A phenylalanine on a loop near the N terminus gave the site its most distinctive side chain, a flat aromatic ring among small, polar neighbours. The target was a phage tail fiber protein, or possibly one domain of it, from an unclassified Halorhodospira.

Target sequence: MSGFSDHSRDMALNHVFRNGNCYVAVFNGTSEVSASGYARKPVTFSAPESAPGGGRRVRNSSAVEFDEPQANWGTVDAAAIYDSETGGNRLSEIIPLEEPREVPAGDQAIRFPAGDLSMEID

Starting minibinder, 70 residues: SLVYPEGAETVLVRFKREDAEAFARDSPSFRRLYEEGLRRMREEGEEGDEVEIEMPFSMYLLAKALLELQ

Backbone model:
Amino acid sequence: MSGFSDHSRDMALNHVFRNGNCYVAVFNGTSEVSASGYARKPVTFSAPESAPGGGRRVRNSSAVEFDEPQANWGTVDAAAIYDSETGGNRLSEIIPLEEPREVPAGDQAIRFPAGDLSMEID
Amino acid sequence: SLVYPEGAETVLVRFKREDAEAFARDSPSFRRLYEEGLRRMREEGEEGDEVEIEMPFSMYLLAKALLELQ
């Protein structure tokens, strides 16, 4: 991402992820989970910081935990940020999870500890 | 934990040419992609006040955010 300053990157990160509502959505590939018990969850991001490998990032300031699945969600293998609990606009790429997880009904809820959701501009 | 794969997602984005020119003045990387977009327009015989640029999603996010902050 040469040509843009860290200041500009920070301005964008603050504008997109810290100046309005953000919600975490999870995916099976390019399709958002749409099964019973699934709803996007609110997330708050901390101030921009240096990303490993260069660029800038914001990370979730507290854990995000989804509700207990009431139906099979399938393989949850990616996440993205939206500006609304339903519908809305996608604010980030659809980013693969380090460890995809099969999520049958009644399984342990998907959870992202603080710092686990990183939104980066390189 | 998220994994940022090499060759992150790209998107096709339409910009008004005046906005794209402004970004191209400040960013050599954006300029390169903008010039590729202009080249595709010429090859396809397309004219107009917008250009379609293929770019990494992160560059699009930055450009969109900066336009919204105006």

All structures and binding outcomes here were computed, not measured.

## Variant 1: Leu62

The first edit was Leu62 to Ile, in the binder's third helix. The starting design had no reliable placement on the target, so the leucine's contacts were unknown. Computed binding went up, and this became the working design. Ile62 lay against the target's Phe4, Ala12 and Ile121, suggesting that its branched shape suited this hydrophobic patch.

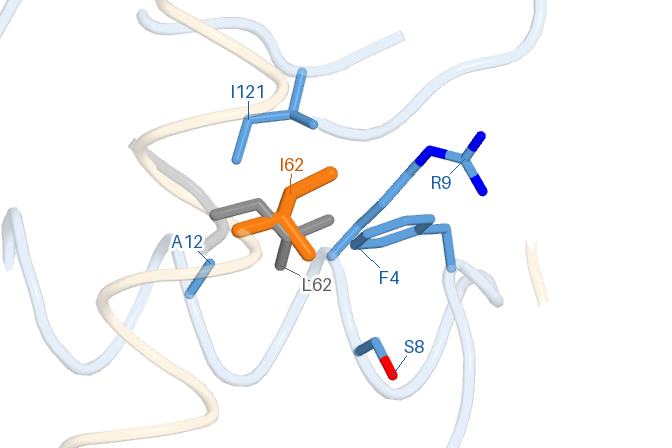
Leu62 to Ile near target Phe4, Ala12 and Ile121, with the old side chain gray, the new one orange and target residues blue. These views use one predicted model apiece and draw its polar contacts as dashes; some don't hold up in repeat predictions, and the text doesn't count them.

## Variant 2: Val3, Glu9 and Glu68

Val3 to Lys, Glu9 to Asp and Glu68 to Leu came together. Val3 had made a backbone hydrogen bond with target Pro96 and touched Glu98; Glu9 had sat near the like-charged target Glu93; Glu68 had hydrogen-bonded to target His15. The variant underperformed badly in silico and could not be placed reliably. Losing the histidine bond may have contributed, but the edits were not separated.

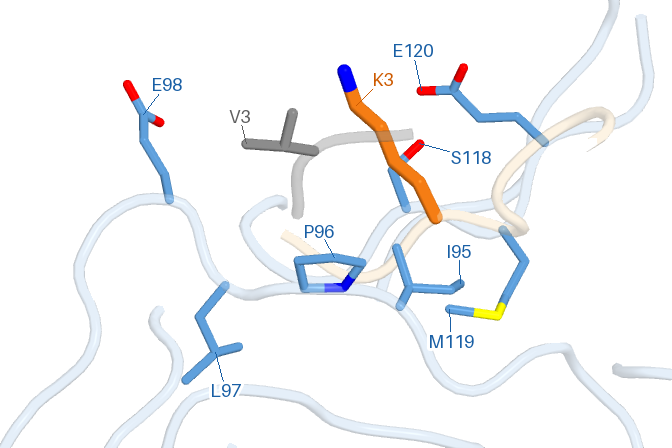
Val3 to Lys, overlaid on the earlier pose, near target Pro96 and Glu98.

## Variant 3: Ser1

Ser1 to Asn altered the binder's first residue, which had hydrogen-bonded to target Glu98 and Asp116. The edit was predicted to impair binding. No dependable pose emerged; perhaps the larger amide could not reproduce the small hydroxyl's geometry.

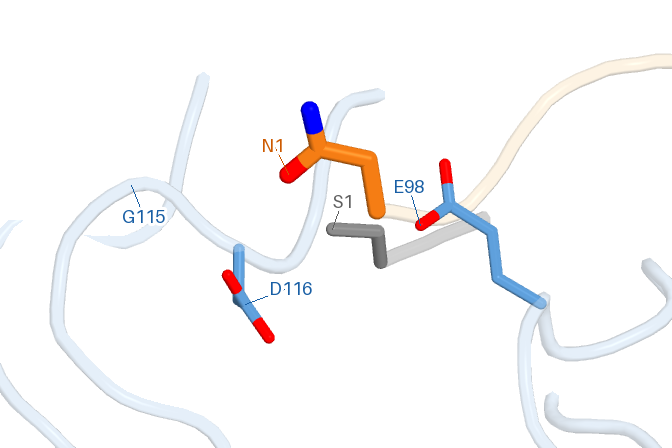
Ser1 to Asn beside target Glu98 and Asp116.

## Variant 4: Leu2

Leu2 to Glu replaced a loop side chain resting on target Ile95 and Leu117. Computed binding went down, and the pose became uncertain. A carboxylate is costly to strip of water and probably suited those hydrocarbon partners poorly.

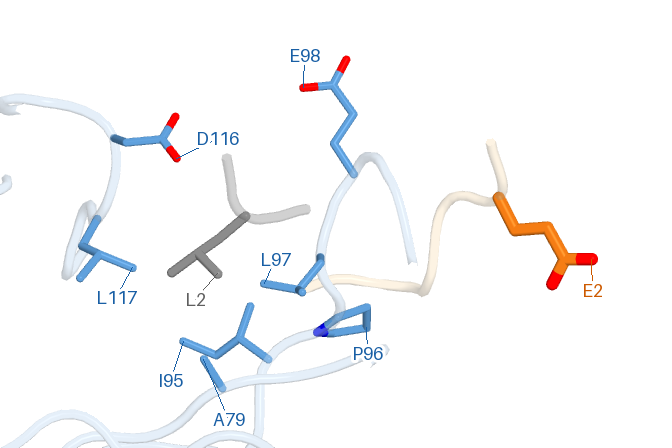
Leu2 to Glu, overlaid on the earlier pose, near target Ile95 and Leu117.

## Variant 5: Glu68

Glu68 to Thr changed the third-helix residue that had leaned on target His15 and hydrogen-bonded to it. This variant was expected to be a much weaker binder, and it had no trustworthy pose. Threonine was probably too short to reach the histidine, and its beta branch is also unfavorable in helices.

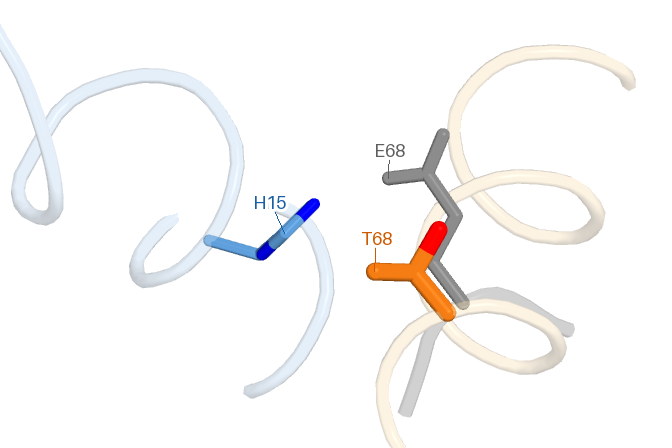
Glu68 to Thr beside target His15.

## Variant 6: Tyr4

Next came Tyr4 to Ser. From the binder's opening loop, the tyrosine had touched target Ile95, Ser118 and Glu120, hydrogen-bonding to the backbone of the last two. The edit was expected to reduce affinity. Placement was uncertain, possibly because this version of the binder relied on the tyrosine to steady its loop.

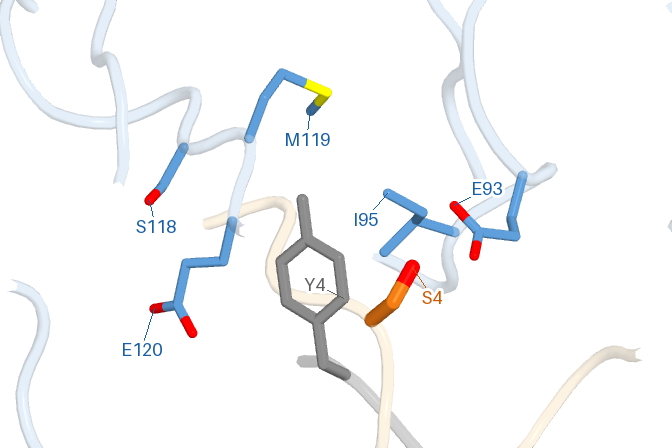
Tyr4 to Ser near target Ile95, Ser118 and Glu120.

## Variant 7: Phe57

Phe57 to Tyr added a hydroxyl to a third-helix ring lying across target Leu91, Ser92 and Glu93. It underperformed the working design in silico, with no convincing pose. The hydroxyl may have lacked a suitable partner.

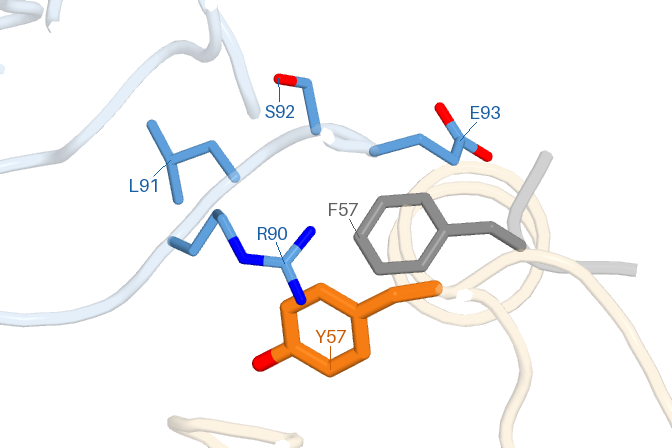
Phe57 to Tyr near target Leu91, Ser92 and Glu93.

## Variant 8: Phe30 and Leu61

Phe30 to Met, in the second helix, was paired with Leu61 to Ala, in the third. The old residues had touched target Phe4 and Val16, respectively. Computed binding dropped sharply, and the binder had no clear placement. Reduced hydrophobic packing was a plausible cause, though either edit could have been responsible.

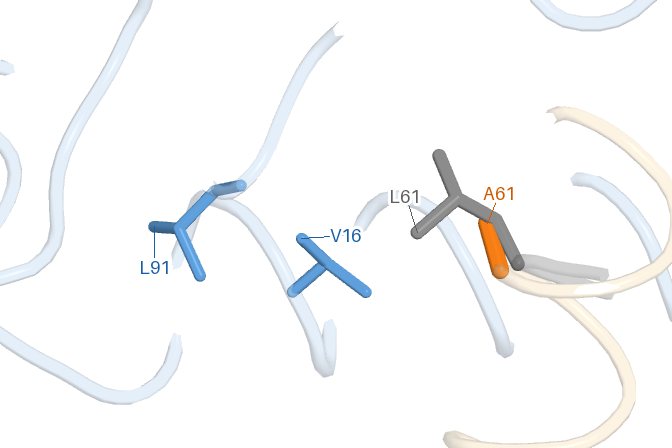
Leu61 to Ala near target Val16 and Leu91.

## Variant 9: Tyr4

Tyr4 to Gly removed the side chain that had met target Ile95, Ser118 and Glu120. The result was expected to be a weaker binder, and its pose was unresolved. As with serine, a tiny replacement may have left the loop poorly supported.

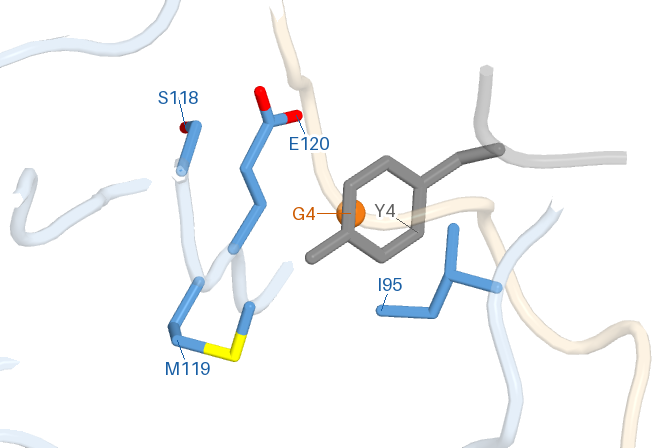
Tyr4 to Gly, overlaid on the earlier pose, near target Ile95, Ser118 and Glu120.

## Variant 10: Glu68

Glu68 to Met exchanged the hydrogen-bonding partner of target His15 for a nonpolar chain of similar length. This was predicted to impair binding, though less than threonine, and gave no reliable pose. Methionine presumably preserved reach and helicity but could not replace the carboxylate.

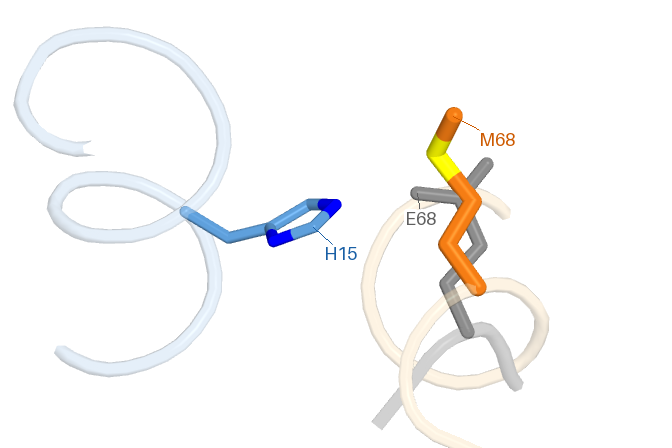
Glu68 to Met beside target His15.

## Variant 11: Ala63

Ala63 to Leu enlarged a third-helix residue that had made no consistent target contact. Computed binding fell. With no dependable pose to inspect, one guess was that leucine reached too far for the available space.

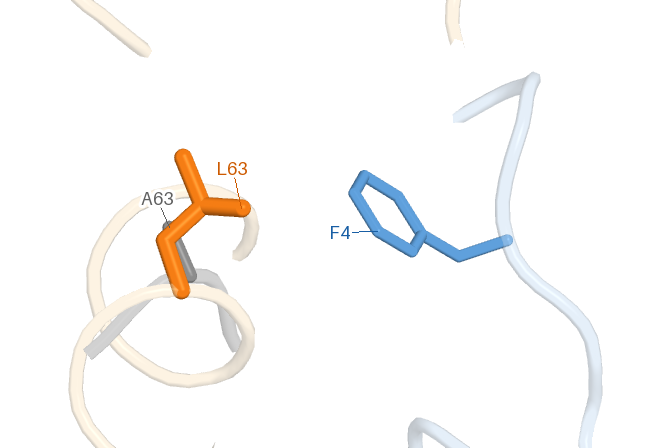
Ala63 to Leu near target Phe4.

## Variant 12: Val3 and Asp26

Val3 to Ala accompanied Asp26 to Met. Val3 had contacted target Pro96 and Glu98, while Asp26, in the binder's first helix, had only grazed target Gly3. The pair outperformed the working design in silico, and both edits were kept. Ala3 retained the valine's contacts, including the backbone bond. Met26 reached target Phe4, and binder Ser27 gained a hydrogen bond to the backbone of target Ser2. Nonpolar cover for the ring was a likely benefit, although neither edit was tested alone.

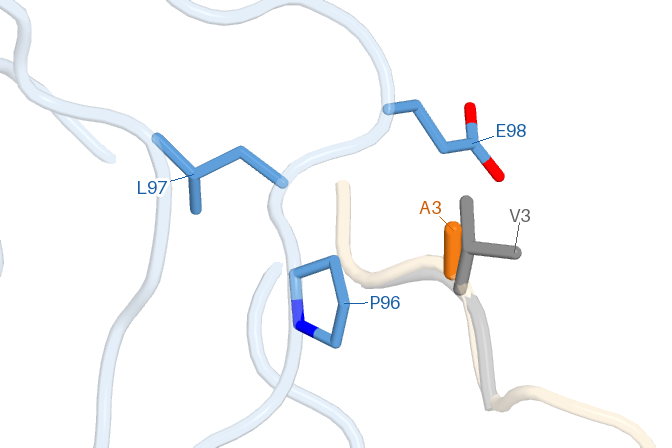
Val3 to Ala beside target Pro96, Leu97 and Glu98.

## Variant 13: Ala63

Ala63 to Val changed a residue still without a persistent target contact. The edit was expected to enhance affinity and joined the working design. Val63 touched target Phe4, which binder Phe23 no longer did, and binder Leu69 picked up target Met11. Compact valine may have fitted where leucine had not, although the surrounding design had also changed.

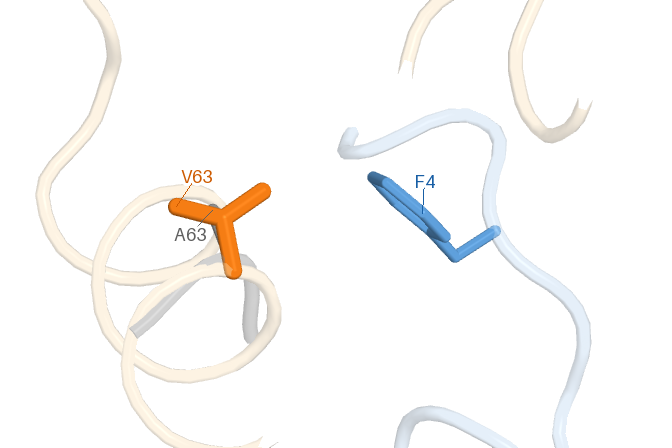
Ala63 to Val near target Phe4.

## Variant 14: Thr10

Thr10 to Arg fell in the binder's first strand, where threonine had no regular target partner. Computed binding rose, and the edit was carried forward. Arginine made no lasting contact either, so the contacts did not explain the gain.

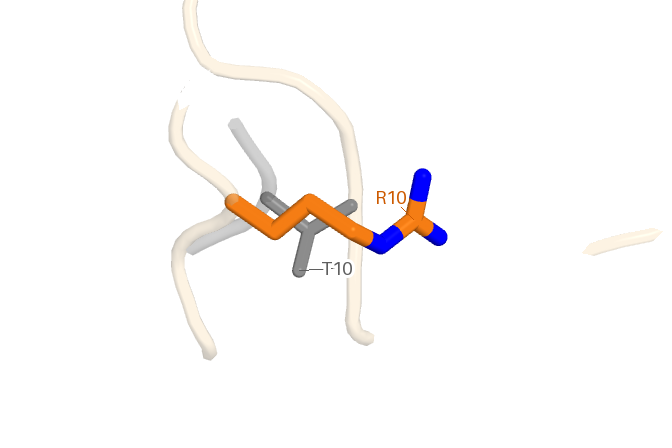
Thr10 to Arg, with no target residue close enough to draw.

## Variant 15: Ala3, Ser58 and Leu61

This variant combined Ala3 to Glu, Ser58 to Glu and Leu61 to Met. Ala3 had contacted target Pro96 and Glu98; Ser58, target Ile121; and Leu61, target Val16, Phe17 and Ile121. The combination underperformed in silico and was dropped. Those contacts all survived, and Glu58 added a hydrogen bond to the backbone of target Asp122. Binder Phe23 replaced Phe30 against target Phe4, while binder Glu68 gained packing against target His15. Nothing here clearly accounted for the loss.

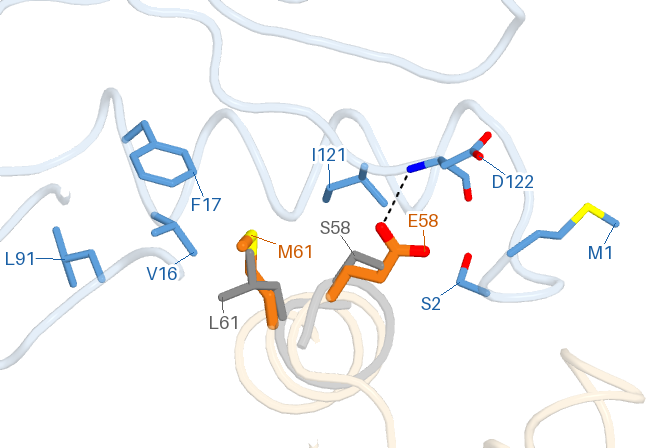
Leu61 to Met and Ser58 to Glu near target Val16, Phe17, Ile121 and Asp122.

## Variant 16: Tyr4, Ala8 and Met55

Tyr4 to Lys came with Ala8 to Ser and Met55 to Ile. Tyr4 had engaged target Ile95, Ser118 and Glu120; Ala8 had brushed target Glu93; Met55, in the binder's second strand, had no stable target contact. Together they were predicted to improve binding, and all three were kept. Lys4 and Ile55 made no sustained target contact, Ser8 still brushed Glu93, and binder Ala3 now packed against target Pro96. The tyrosine was thus dispensable in this setting, perhaps because the loop settled differently, but no single edit could be credited.

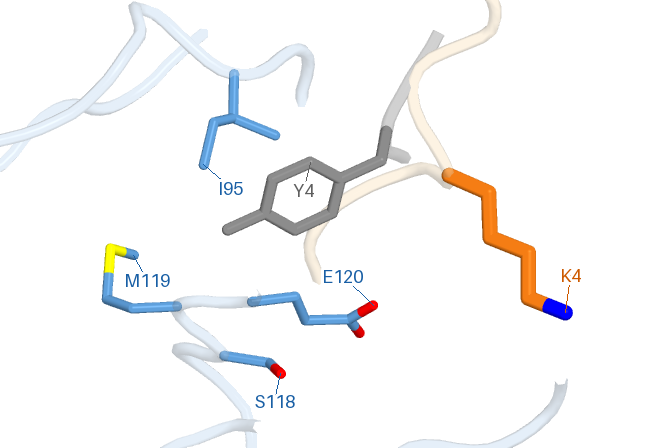
Tyr4 to Lys near target Ile95, Ser118 and Glu120.

## Variant 17: Phe57

Phe57 to Trp enlarged the ring resting on target Leu91, Ser92 and Glu93. Computed binding was essentially unchanged, so the working design kept phenylalanine. Tryptophan held those contacts, reached target Arg90 and hydrogen-bonded to the backbone of Leu91, while binder Ala65 gained target Met11. Apparently there was room for a larger ring, but no net advantage.

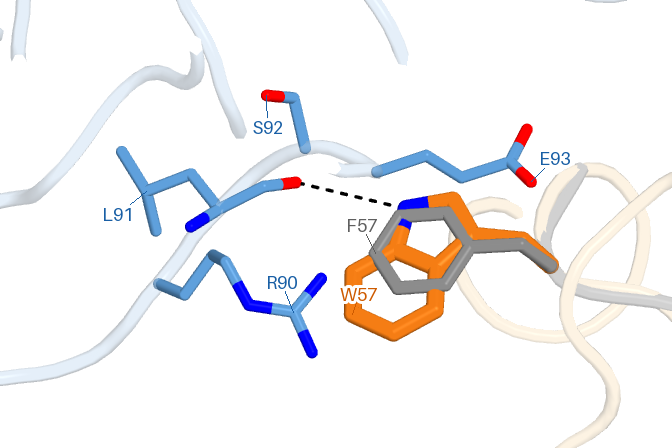
Phe57 to Trp near target Arg90, Leu91, Ser92 and Glu93.

## What the target wanted

Variant 16 was the best design and far outperformed the start in silico. It carried Val3 to Ala, Tyr4 to Lys, Ala8 to Ser, Thr10 to Arg, Asp26 to Met, Met55 to Ile, Leu62 to Ile and Ala63 to Val, and its interface was confidently modelled.

Final sequence: SLAKPEGSERVLVRFKREDAEAFARMSPSFRRLYEEGLRRMREEGEEGDEVEIEIPFSMYLIVKALLELQ

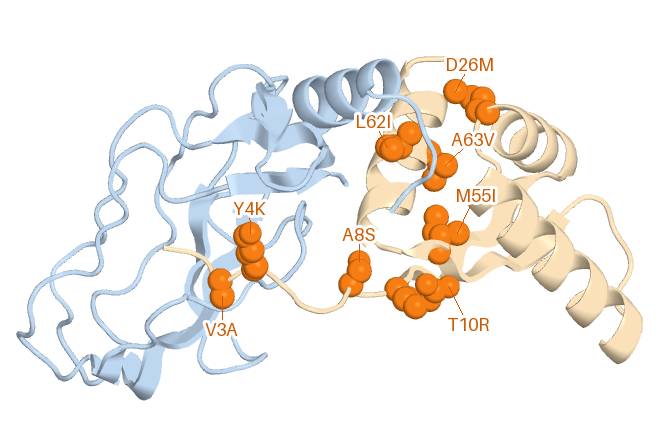
The final complex, with the target pale blue, the binder pale orange and side chains that differ from the start as orange spheres.

The predictions favored a closely fitted hydrophobic cluster around target Phe4, built from binder Met26, Phe30, Ile62 and Val63. Shape mattered, since beta-branched residues were favored at 62 and 63 and leucine was not. Along the third helix, the preferred design used Leu61 against target Val16, Phe17 and Ile121, and glutamate at 68 to hydrogen-bond with target His15. Position 57 accepted phenylalanine or tryptophan.

At the binder's N terminus, the predictions favored Ser1 beside target Glu98 and Asp116, hydrophobic Leu2 against target Ile95 and Leu117, and a backbone bond from position 3 to target Pro96, for which alanine sufficed. They argued against asparagine at 1, an acid at 2, serine or glycine as lone edits at 4, tyrosine at 57, trimming 30 and 61 together, and giving up the carboxylate at 68.